Designing a minibinder against a grouper ictacalcin-like protein

An aspartate stood out at this site, a negative charge among the mostly hydrophobic side chains of the target's last helix. The target was an ictacalcin-like protein from groupers (Epinephelini), and the binder was a helical miniprotein of 87 residues.

Target sequence: MSMTNLQGALGILVCTFNTYASKDGDNKSLTKAEAKELLQSELGELLGKADDQAAVDCIFKAMDENQDKTVNFEEFIIMFAHLAMVLHDLVTSS

Starting binder: SDEEKEKVLKIIRENIEDIERLLREVGEDARYVRYKLYESLDLAKEMEKNISKYSEEELERVKFTLELIKIFLRIIKFFRAKAQQNN

Computed backbone of the complex, before any changes:
């Protein structure tokens, strides 16, 4: 039984988050270091400089809305949703 | 310091120029991106107007906001290039 594209995309999002979150034994949230690794490895080209510590710090602070120094899955999905809205808008406009 | 404020002012003006350029390049029907660009532009112009009045604490928040705007502009440029490649 094959997955639909949308089912696959959901699975990839969850698995990607868990891959980086599980490195320190707590797979429910990303530490700053885990979020840095995720951003650099998965979104680095998008952010311009994959090794730009200032950009990574800035994005982490923006994602960490409750300022608990971690990024939970909800915060990650909100950031991803904003990226998706930008992409969709640019693809469907002319 | 006054010297630090001048450096930040240069960054503000660079962001304004980039935002205005993107507004000319992005399609008029890209409503979400254009809304966010206008929001960023209004904020950057407010910062430019008030730069001399900011406390050191406010200046740090300005620097943070400017970095976020720069990242947002970079993301728009990246995705815009990808969308044009697929057309």
């Amino acid at each position: 039984m094959s997955m639909t594209n949308l089912q696959g995309a959901l699975g990839i999002l969850v698995c990607t988050f868990n891959t980086y979150a599980s490195k320190d034994g707590d797979n429910k949230s990303l530490t700053k270091a885990e979020a840095k690794e995720l951003l650099q490895s998965e979104l680095g080209e998008l952010l311009g400089k994959a090794d730009d510590q200032a950009a990574v710090d800035c994005i982490f602070k923006a994602m960490d809305e409750n300022q608990d120094k971690t990024v939970n899955f909800e915060e990650f999905i909100i950031m991803f949703a904003h990226l998706a809205m930008v992409l969709h808008d640019l693809v469907t406009s002319s | 310091s006054d010297e630090e404020k001048e450096k930040v002012l240069k960054i503000i003006r660079e962001n304004i120029e980039d935002i205005e350029r993107l507004l000319r390049e992005v399609g008029e029907d890209a409503r979400y991106v254009r809304y966010k660009l206008y929001e960023s532009l209004d904020l950057a112009k407010e910062m430019e107007k008030n730069i001399s009045k900011y406390s050191e604490e406010e200046l740090e928040r300005v620097k943070f906001t400017l970095e976020l705007i720069k990242i947002f502009l970079r993301i728009i440029k990246f995705f815009r290039a990808k969308a044009q490649q697929n057309n």

That aspartate, Asp89, accepted hydrogen bonds from the backbone of binder Arg31, Tyr32 and Val33, at the start of helix 2. The preceding loop lay beside the target's tail, Ser93 and Ser94. Binder helix 3 ran from target Cys58 and Lys61 across a hydrophobic patch formed by Leu46, Leu47, Leu83, Val86 and Leu87.

All structures and binding changes described here were computed, not observed in experiments. Each round altered the best design so far, called the parent.

Round 1. Compared with the starting design, G27P/R74H was predicted to bind better. Gly27 had only grazed target Ser94, whereas Pro27 rested against Ser93 and Ser94, and binder Asp29 gained a hydrogen bond to Ser94. Proline may have stiffened the loop. His74 traded arginine's hydrogen bond to the backbone of target Leu47 for bonds to the backbones of Glu45 and Gly48. Both changes were carried forward, their shares unresolved.

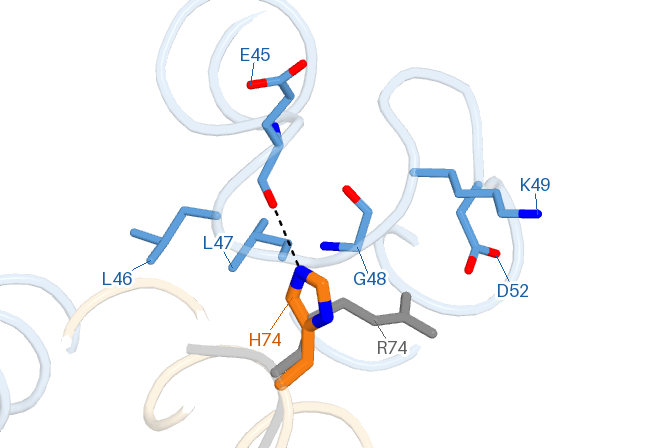
R74H beside target Glu45, Leu47 and Gly48, with the old side chain gray, the new one orange and target residues blue. The close-ups each come from a single predicted structure, whose polar contacts are dashed; the text goes by what most predictions agree on, which may be fewer bonds.

Round 2. Under F64E/K70R/A83V, predicted binding improved. In helix 3, Glu64 gave up phenylalanine's packing on target Lys61 and Ala62 but formed a salt bridge with Lys61. Arg70 paired with target Asp52 and Val83 packed on target Val91, where neither old residue had held a steady contact. Matched charges and extra hydrophobic contact plausibly both helped, and this variant became the parent.

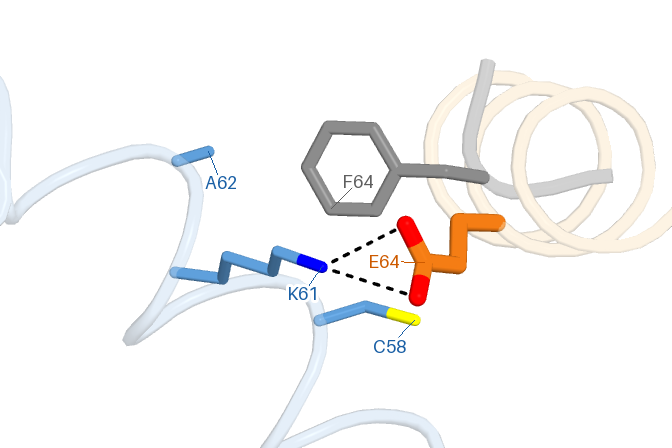
F64E beside target Cys58, Lys61 and Ala62.

Round 3. With A30Y, binding was expected to fall far below the parent's. Ala30, in the loop, had scarcely met the target, while tyrosine pressed on target Asp89, Leu90 and Ser93. However, binder Arg31 lost its backbone hydrogen bond to Asp89, and Pro27 left Ser93. The large ring probably displaced its neighbours, and the change was discarded.

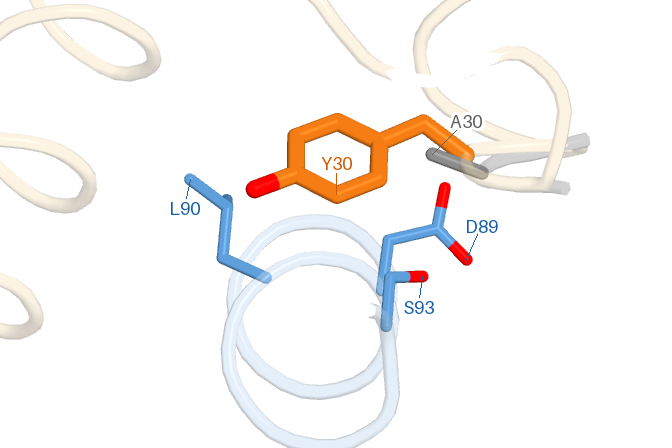
A30Y beside target Asp89, Leu90 and Ser93.

Round 4. The V33R/E67I/H74Y variant came next, and its modelled binding was weaker than the parent's. Arg33 gained a salt bridge with target Asp89 and a hydrogen bond to Ser93, but lost valine's packing on Val86. Ile67 removed a negative charge near target Asp52, and Tyr74 added contact with Leu46. Lost hydrophobic packing at position 33 was one possible cost, though no change could be singled out. The parent stayed.

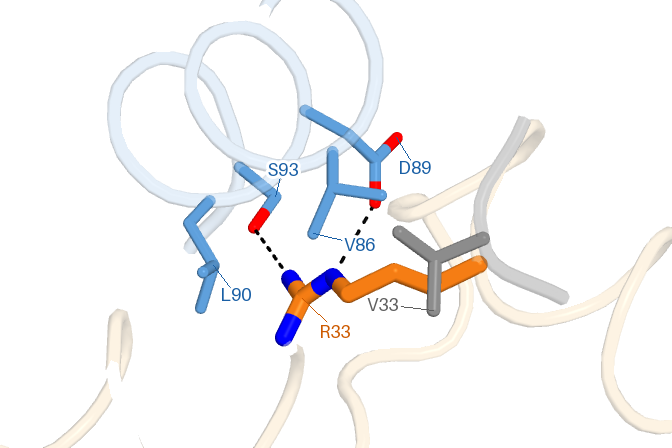
V33R beside target Val86, Asp89, Leu90 and Ser93.

Round 5. Against the parent, L68E/I75R/R80L was predicted to be far worse. Glu68 lost leucine's contact with target Ala62, and Arg75 kept Leu83 but let go of Leu46 and Leu47. Leu80 touched target Leu90, as arginine had. Placing charges against hydrophobic surface, where they would shed water without finding a partner, was the likely problem. Nothing was kept.

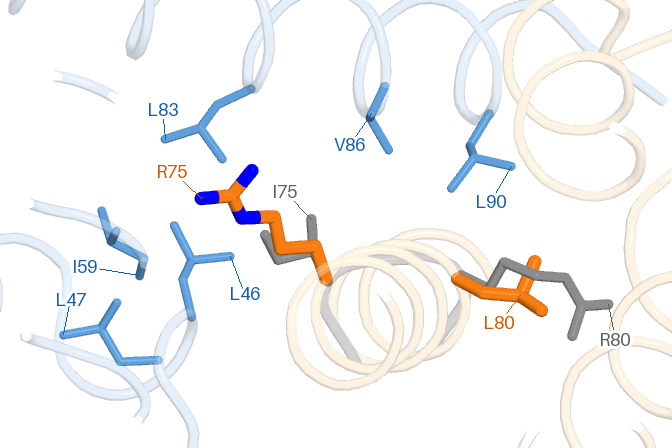
I75R and R80L with target Leu46, Leu47, Leu83 and Leu90.

Round 6. Computed binding was impaired by A30G. Glycine, like alanine, only brushed target Asp89 and Ser93, so the contacts offered no explanation. Its flexibility may have loosened the loop. Alanine remained, having now outperformed both a larger and a smaller residue.

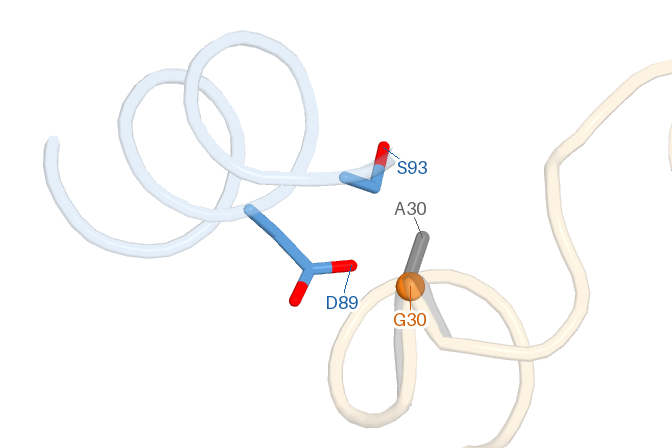
A30G beside target Asp89 and Ser93.

Round 7. With R31P/E64D/I71P, binding was expected to drop sharply. Proline has no backbone NH to donate, and Pro31 lost the hydrogen bond to target Asp89. The shorter Asp64 no longer bridged to target Lys61. Pro71 lost contact with target Ala55 and probably strained helix 3. Any of these could have mattered, and all were dropped.

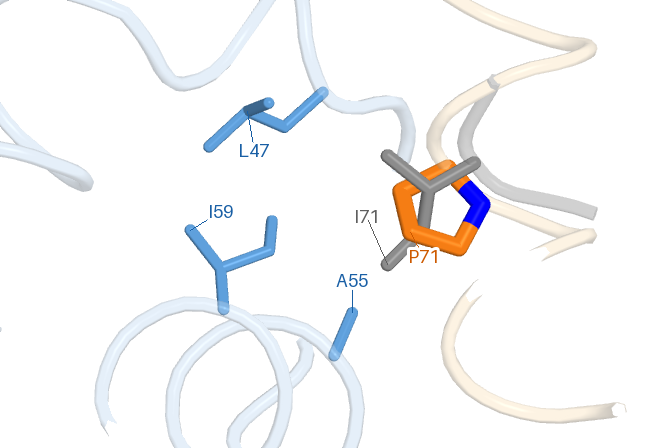
I71P beside target Leu47, Ala55 and Ile59.

Round 8. The R31E variant was assessed, and its predicted binding was on par with the parent's. Glu31 kept the backbone hydrogen bond to target Asp89. That a charge reversal mattered so little suggested that this position worked through its main chain. Arg31 was retained.

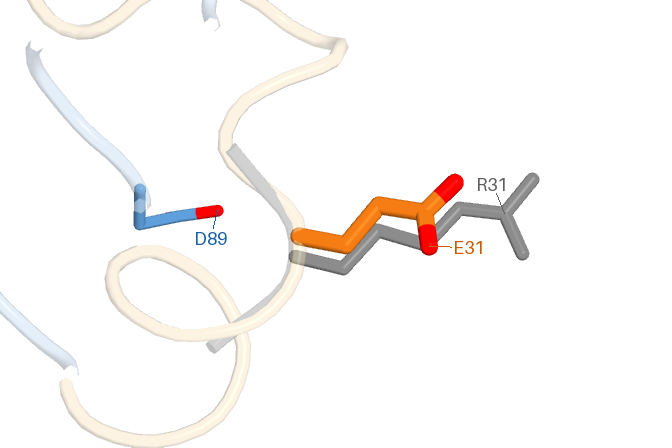
R31E beside target Asp89.

Round 9. Relative to the parent, Y32V/F78A was predicted to bind worse. Val32 still held target Asp89, but lost tyrosine's packing on Met85 and Val86 and its hydrogen bond to His82. Ala78 barely reached target Leu46, where phenylalanine had covered both it and Glu45. Smaller side chains presumably left too much surface uncovered, so both rings stayed.

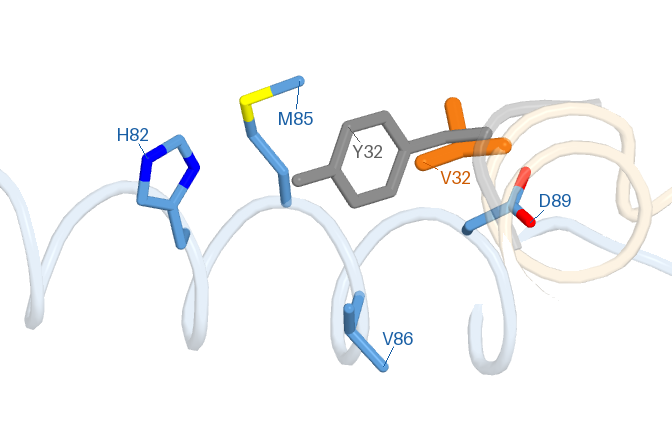
Y32V beside target His82, Met85, Val86 and Asp89.

Round 10. Modelled binding suffered under Y32F/I71T. Phe32 preserved the ring's packing but lacked the hydroxyl that had bonded to target His82. Thr71 exchanged target Ala55 for Leu47 and brought a polar group against Ile59, while binder Leu68 slipped off Ala62. Either change could have been responsible, and neither was kept.

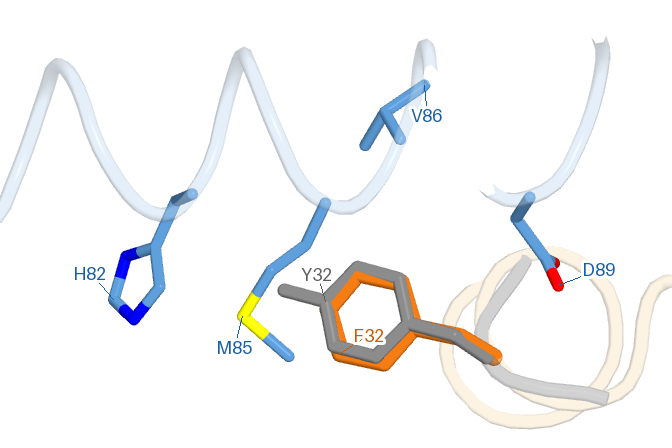
Y32F beside target His82, Met85, Val86 and Asp89.

Round 11. For Y32F/E64Q/E67F, binding was expected to decrease from the parent's. The bond to target His82 was again missing, and neutral Gln64 stayed on Cys58 without a salt bridge to Lys61. Phe67 added contact with target Ala54, apparently too little to compensate. The parent stood, and the value of the tyrosine hydroxyl alone remained uncertain.

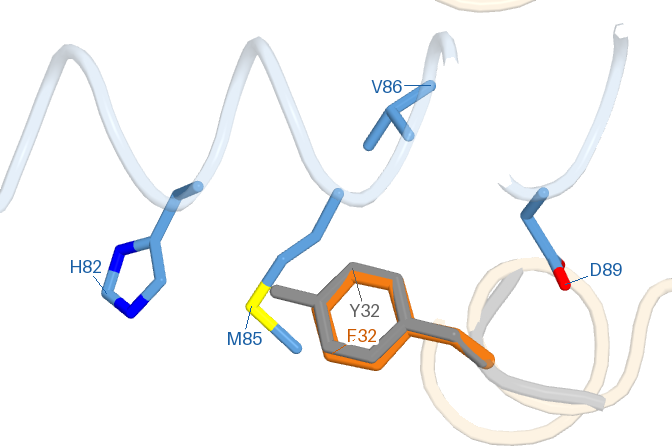
Y32F with target His82, Met85, Val86 and Asp89 around it.

Round 12. Next came A30V/R31E/F79Y, whose computed binding was much weaker than the parent's. Val30 pressed on target Asp89, Leu90 and Ser93, while binder Tyr32 and Val33 lost some packing. Tyr79 brought a hydroxyl to the hydrophobic patch and lost target Val86. Since R31E alone had been neutral, suspicion fell on the other two changes. The variant was set aside.

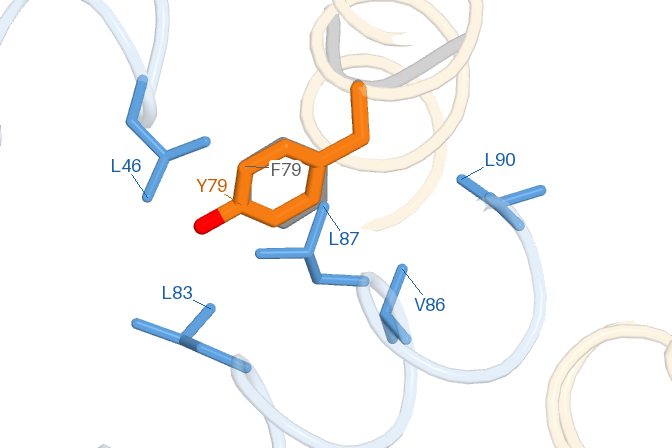
F79Y among target Leu46, Leu83, Val86, Leu87 and Leu90.

Round 13. Measured against the parent, D29S/A30H/I75M was predicted to be far worse. Ser29 bonded to target Ser93 in place of Ser94, and Met75 swapped target Leu47 for Val86. His30 bonded to the backbone of target Asp89, but binder Arg31 lost its bond to that residue and Pro27 left the tail. The echo of round 3 suggested crowding at position 30. None was adopted.

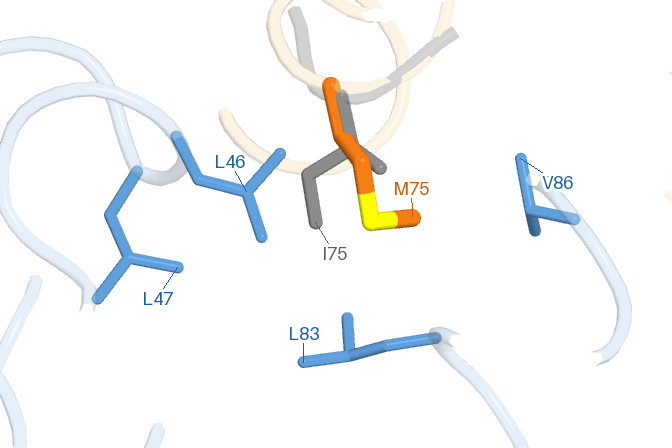
I75M among target Leu46, Leu47, Leu83 and Val86.

Round 14. Predicted binding was severely impaired under I75P/F78L. Pro75 kept only target Leu46, losing Leu47 and Leu83, and Leu78 kept only Glu45. Binder Phe79 shifted from Leu46 and Val86 toward Leu90 and Val91. Proline probably distorted helix 3 just where it crossed the hydrophobic patch. The parent was unchanged.

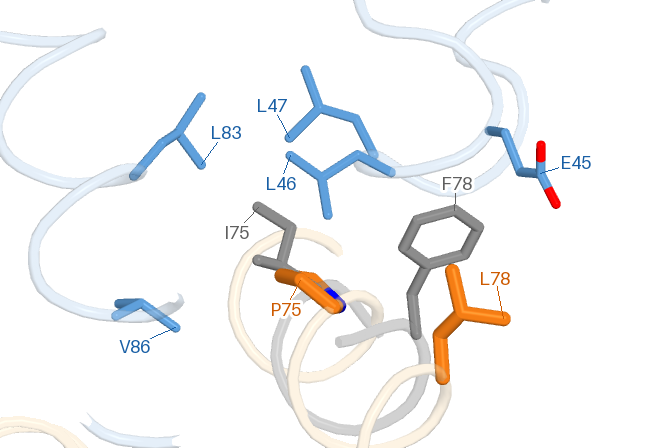
I75P and F78L with target Glu45, Leu46, Leu47, Leu83 and Val86.

Round 15. With E67I, binding was expected to rise above the parent's. Glu67 had packed on target Ala55 and Cys58 but held its negative charge close to Asp52. Isoleucine kept the packing and presumably relieved the repulsion. This variant became the parent, and it suggested that the accompanying changes had caused the decline in round 4.

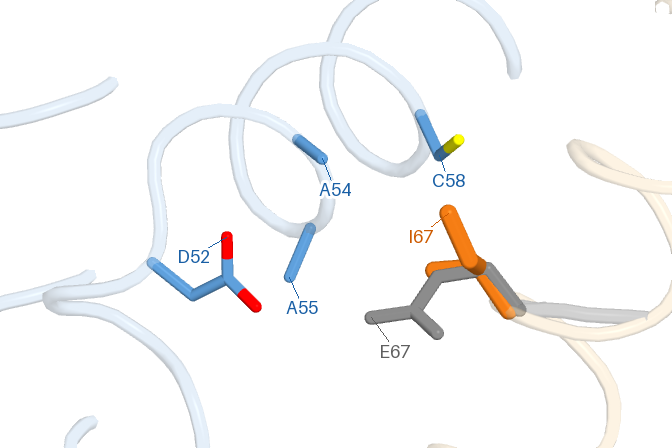
E67I beside target Asp52, Ala54, Ala55 and Cys58.

Round 16. The reversion H74R was assessed, and its modelled binding was weaker than the parent's. Arginine again bonded to the backbone of target Leu47, giving up histidine's bond to the Glu45 backbone and its packing on Gly48. The compact ring seemed to suit this helix end better. His74 stayed, now with evidence of its own.

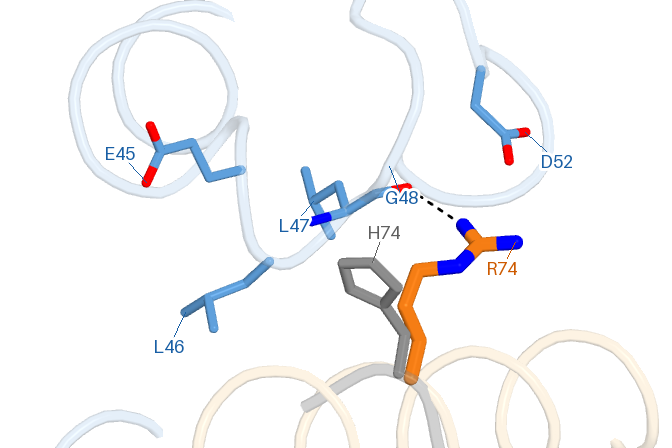
H74R beside target Glu45, Leu46, Leu47 and Gly48.

Round 17. Compared with the parent, K49R was predicted to be equivalent. Neither lysine nor arginine at this helix 2 position made steady contact with the target, and the charge was conserved. Binder Leu68 picked up target Ile59 without evident benefit. The lysine was kept.

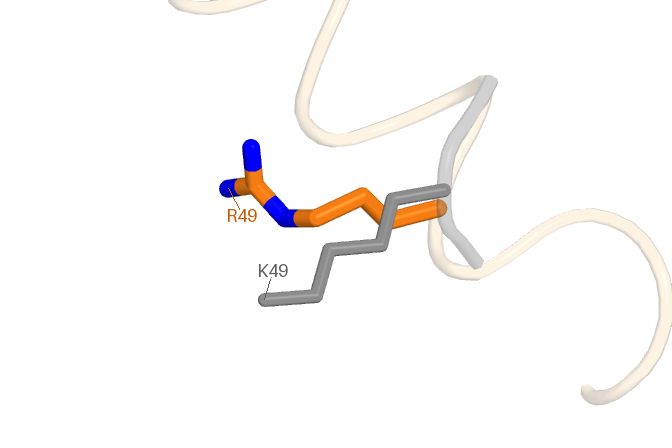
K49R, with no target residue close enough to be drawn.

Round 18. Under V26A/P27V, computed binding was greatly impaired. Ala26 lost valine's slight touch on target Leu90, Val27 reached Ser93 but not Ser94, and binder Asp29 lost its hydrogen bonds to Ser94. These modest losses hardly explained so large a drop, and the loop's shape may have depended on the original pair. Both were retained.

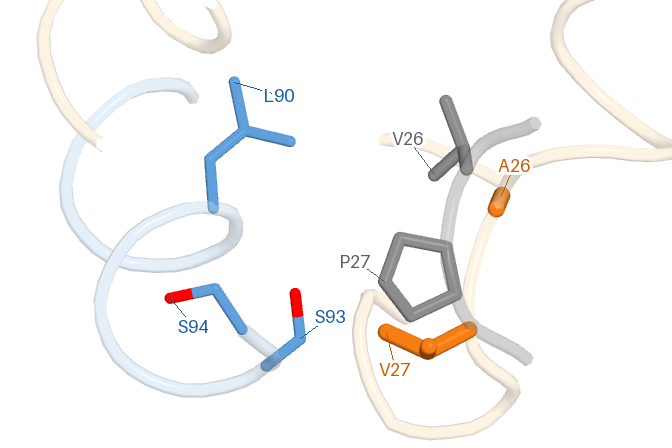
P27V and V26A with target Leu90, Ser93 and Ser94.

Round 19. With D29K, binding was expected to stay level with the parent's. Lys29 still lay against target Ser93, although aspartate's hydrogen bonds to Ser94 disappeared, as did binder Pro27's contact there. Those contacts therefore seemed dispensable, and unlikely to account for round 18 by themselves. Asp29 remained.

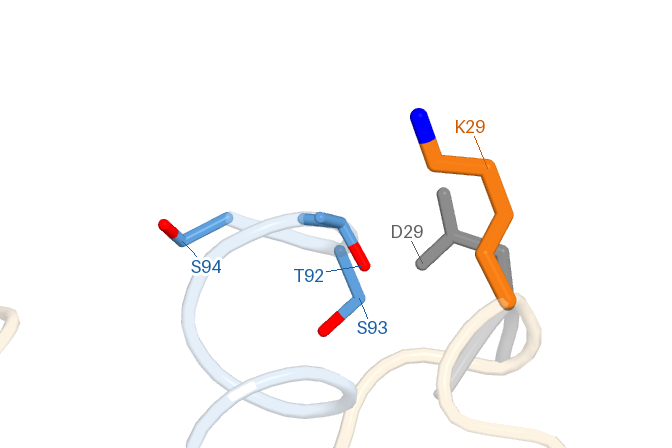
D29K beside target Thr92, Ser93 and Ser94.

The best design was that of round 15, carrying G27P/F64E/E67I/K70R/H74 changes in the form G27P/R74H from round 1, F64E/K70R/A83V from round 2, and finally E67I. It was predicted to bind far better than the start, with a confidently modelled interface.

Final binder: SDEEKEKVLKIIRENIEDIERLLREVPEDARYVRYKLYESLDLAKEMEKNISKYSEEELERVKETLILIRIFLHIIKFFRAKVQQNN

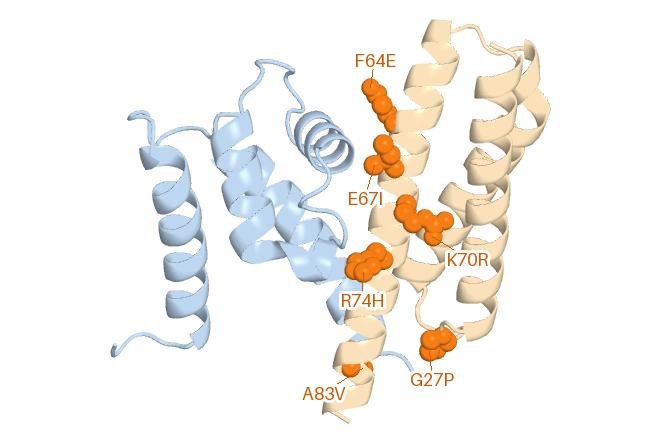
The final complex, with the target pale blue, the binder pale orange and side chains that differ from the start as orange spheres.

Along helix 3, the predictions favored hydrophobic residues: Ile67, Leu68 and Ile71 against target Ala55, Cys58, Ile59 and Ala62, then Ile75, Phe78 and Phe79 over the patch around target Leu46, with Val83 on target Val91. At the edges they favored His74 beside target Gly48 and Glu64 opposite target Lys61. Of these, only Ile67 and His74 were tested alone.

At target Asp89, they favored free backbone NH groups at binder positions 31 to 33, with Tyr32 and Val33 covering the adjacent hydrophobic surface, preceded by a loop with Val26, Pro27 and Ala30. Positions 29 and 31 tolerated charge reversal. The bonds from binder Tyr32 to target His82 and from binder Arg70 to target Asp52 were absent from the final model, so they deserved less weight.

The predictions argued against anything larger than alanine at position 30, or glycine there, and against a negative charge near target Asp52. From combined changes, they also argued against proline at position 31 or within helix 3, smaller replacements for the aromatic rings, and charged or polar groups on the target's hydrophobic surface.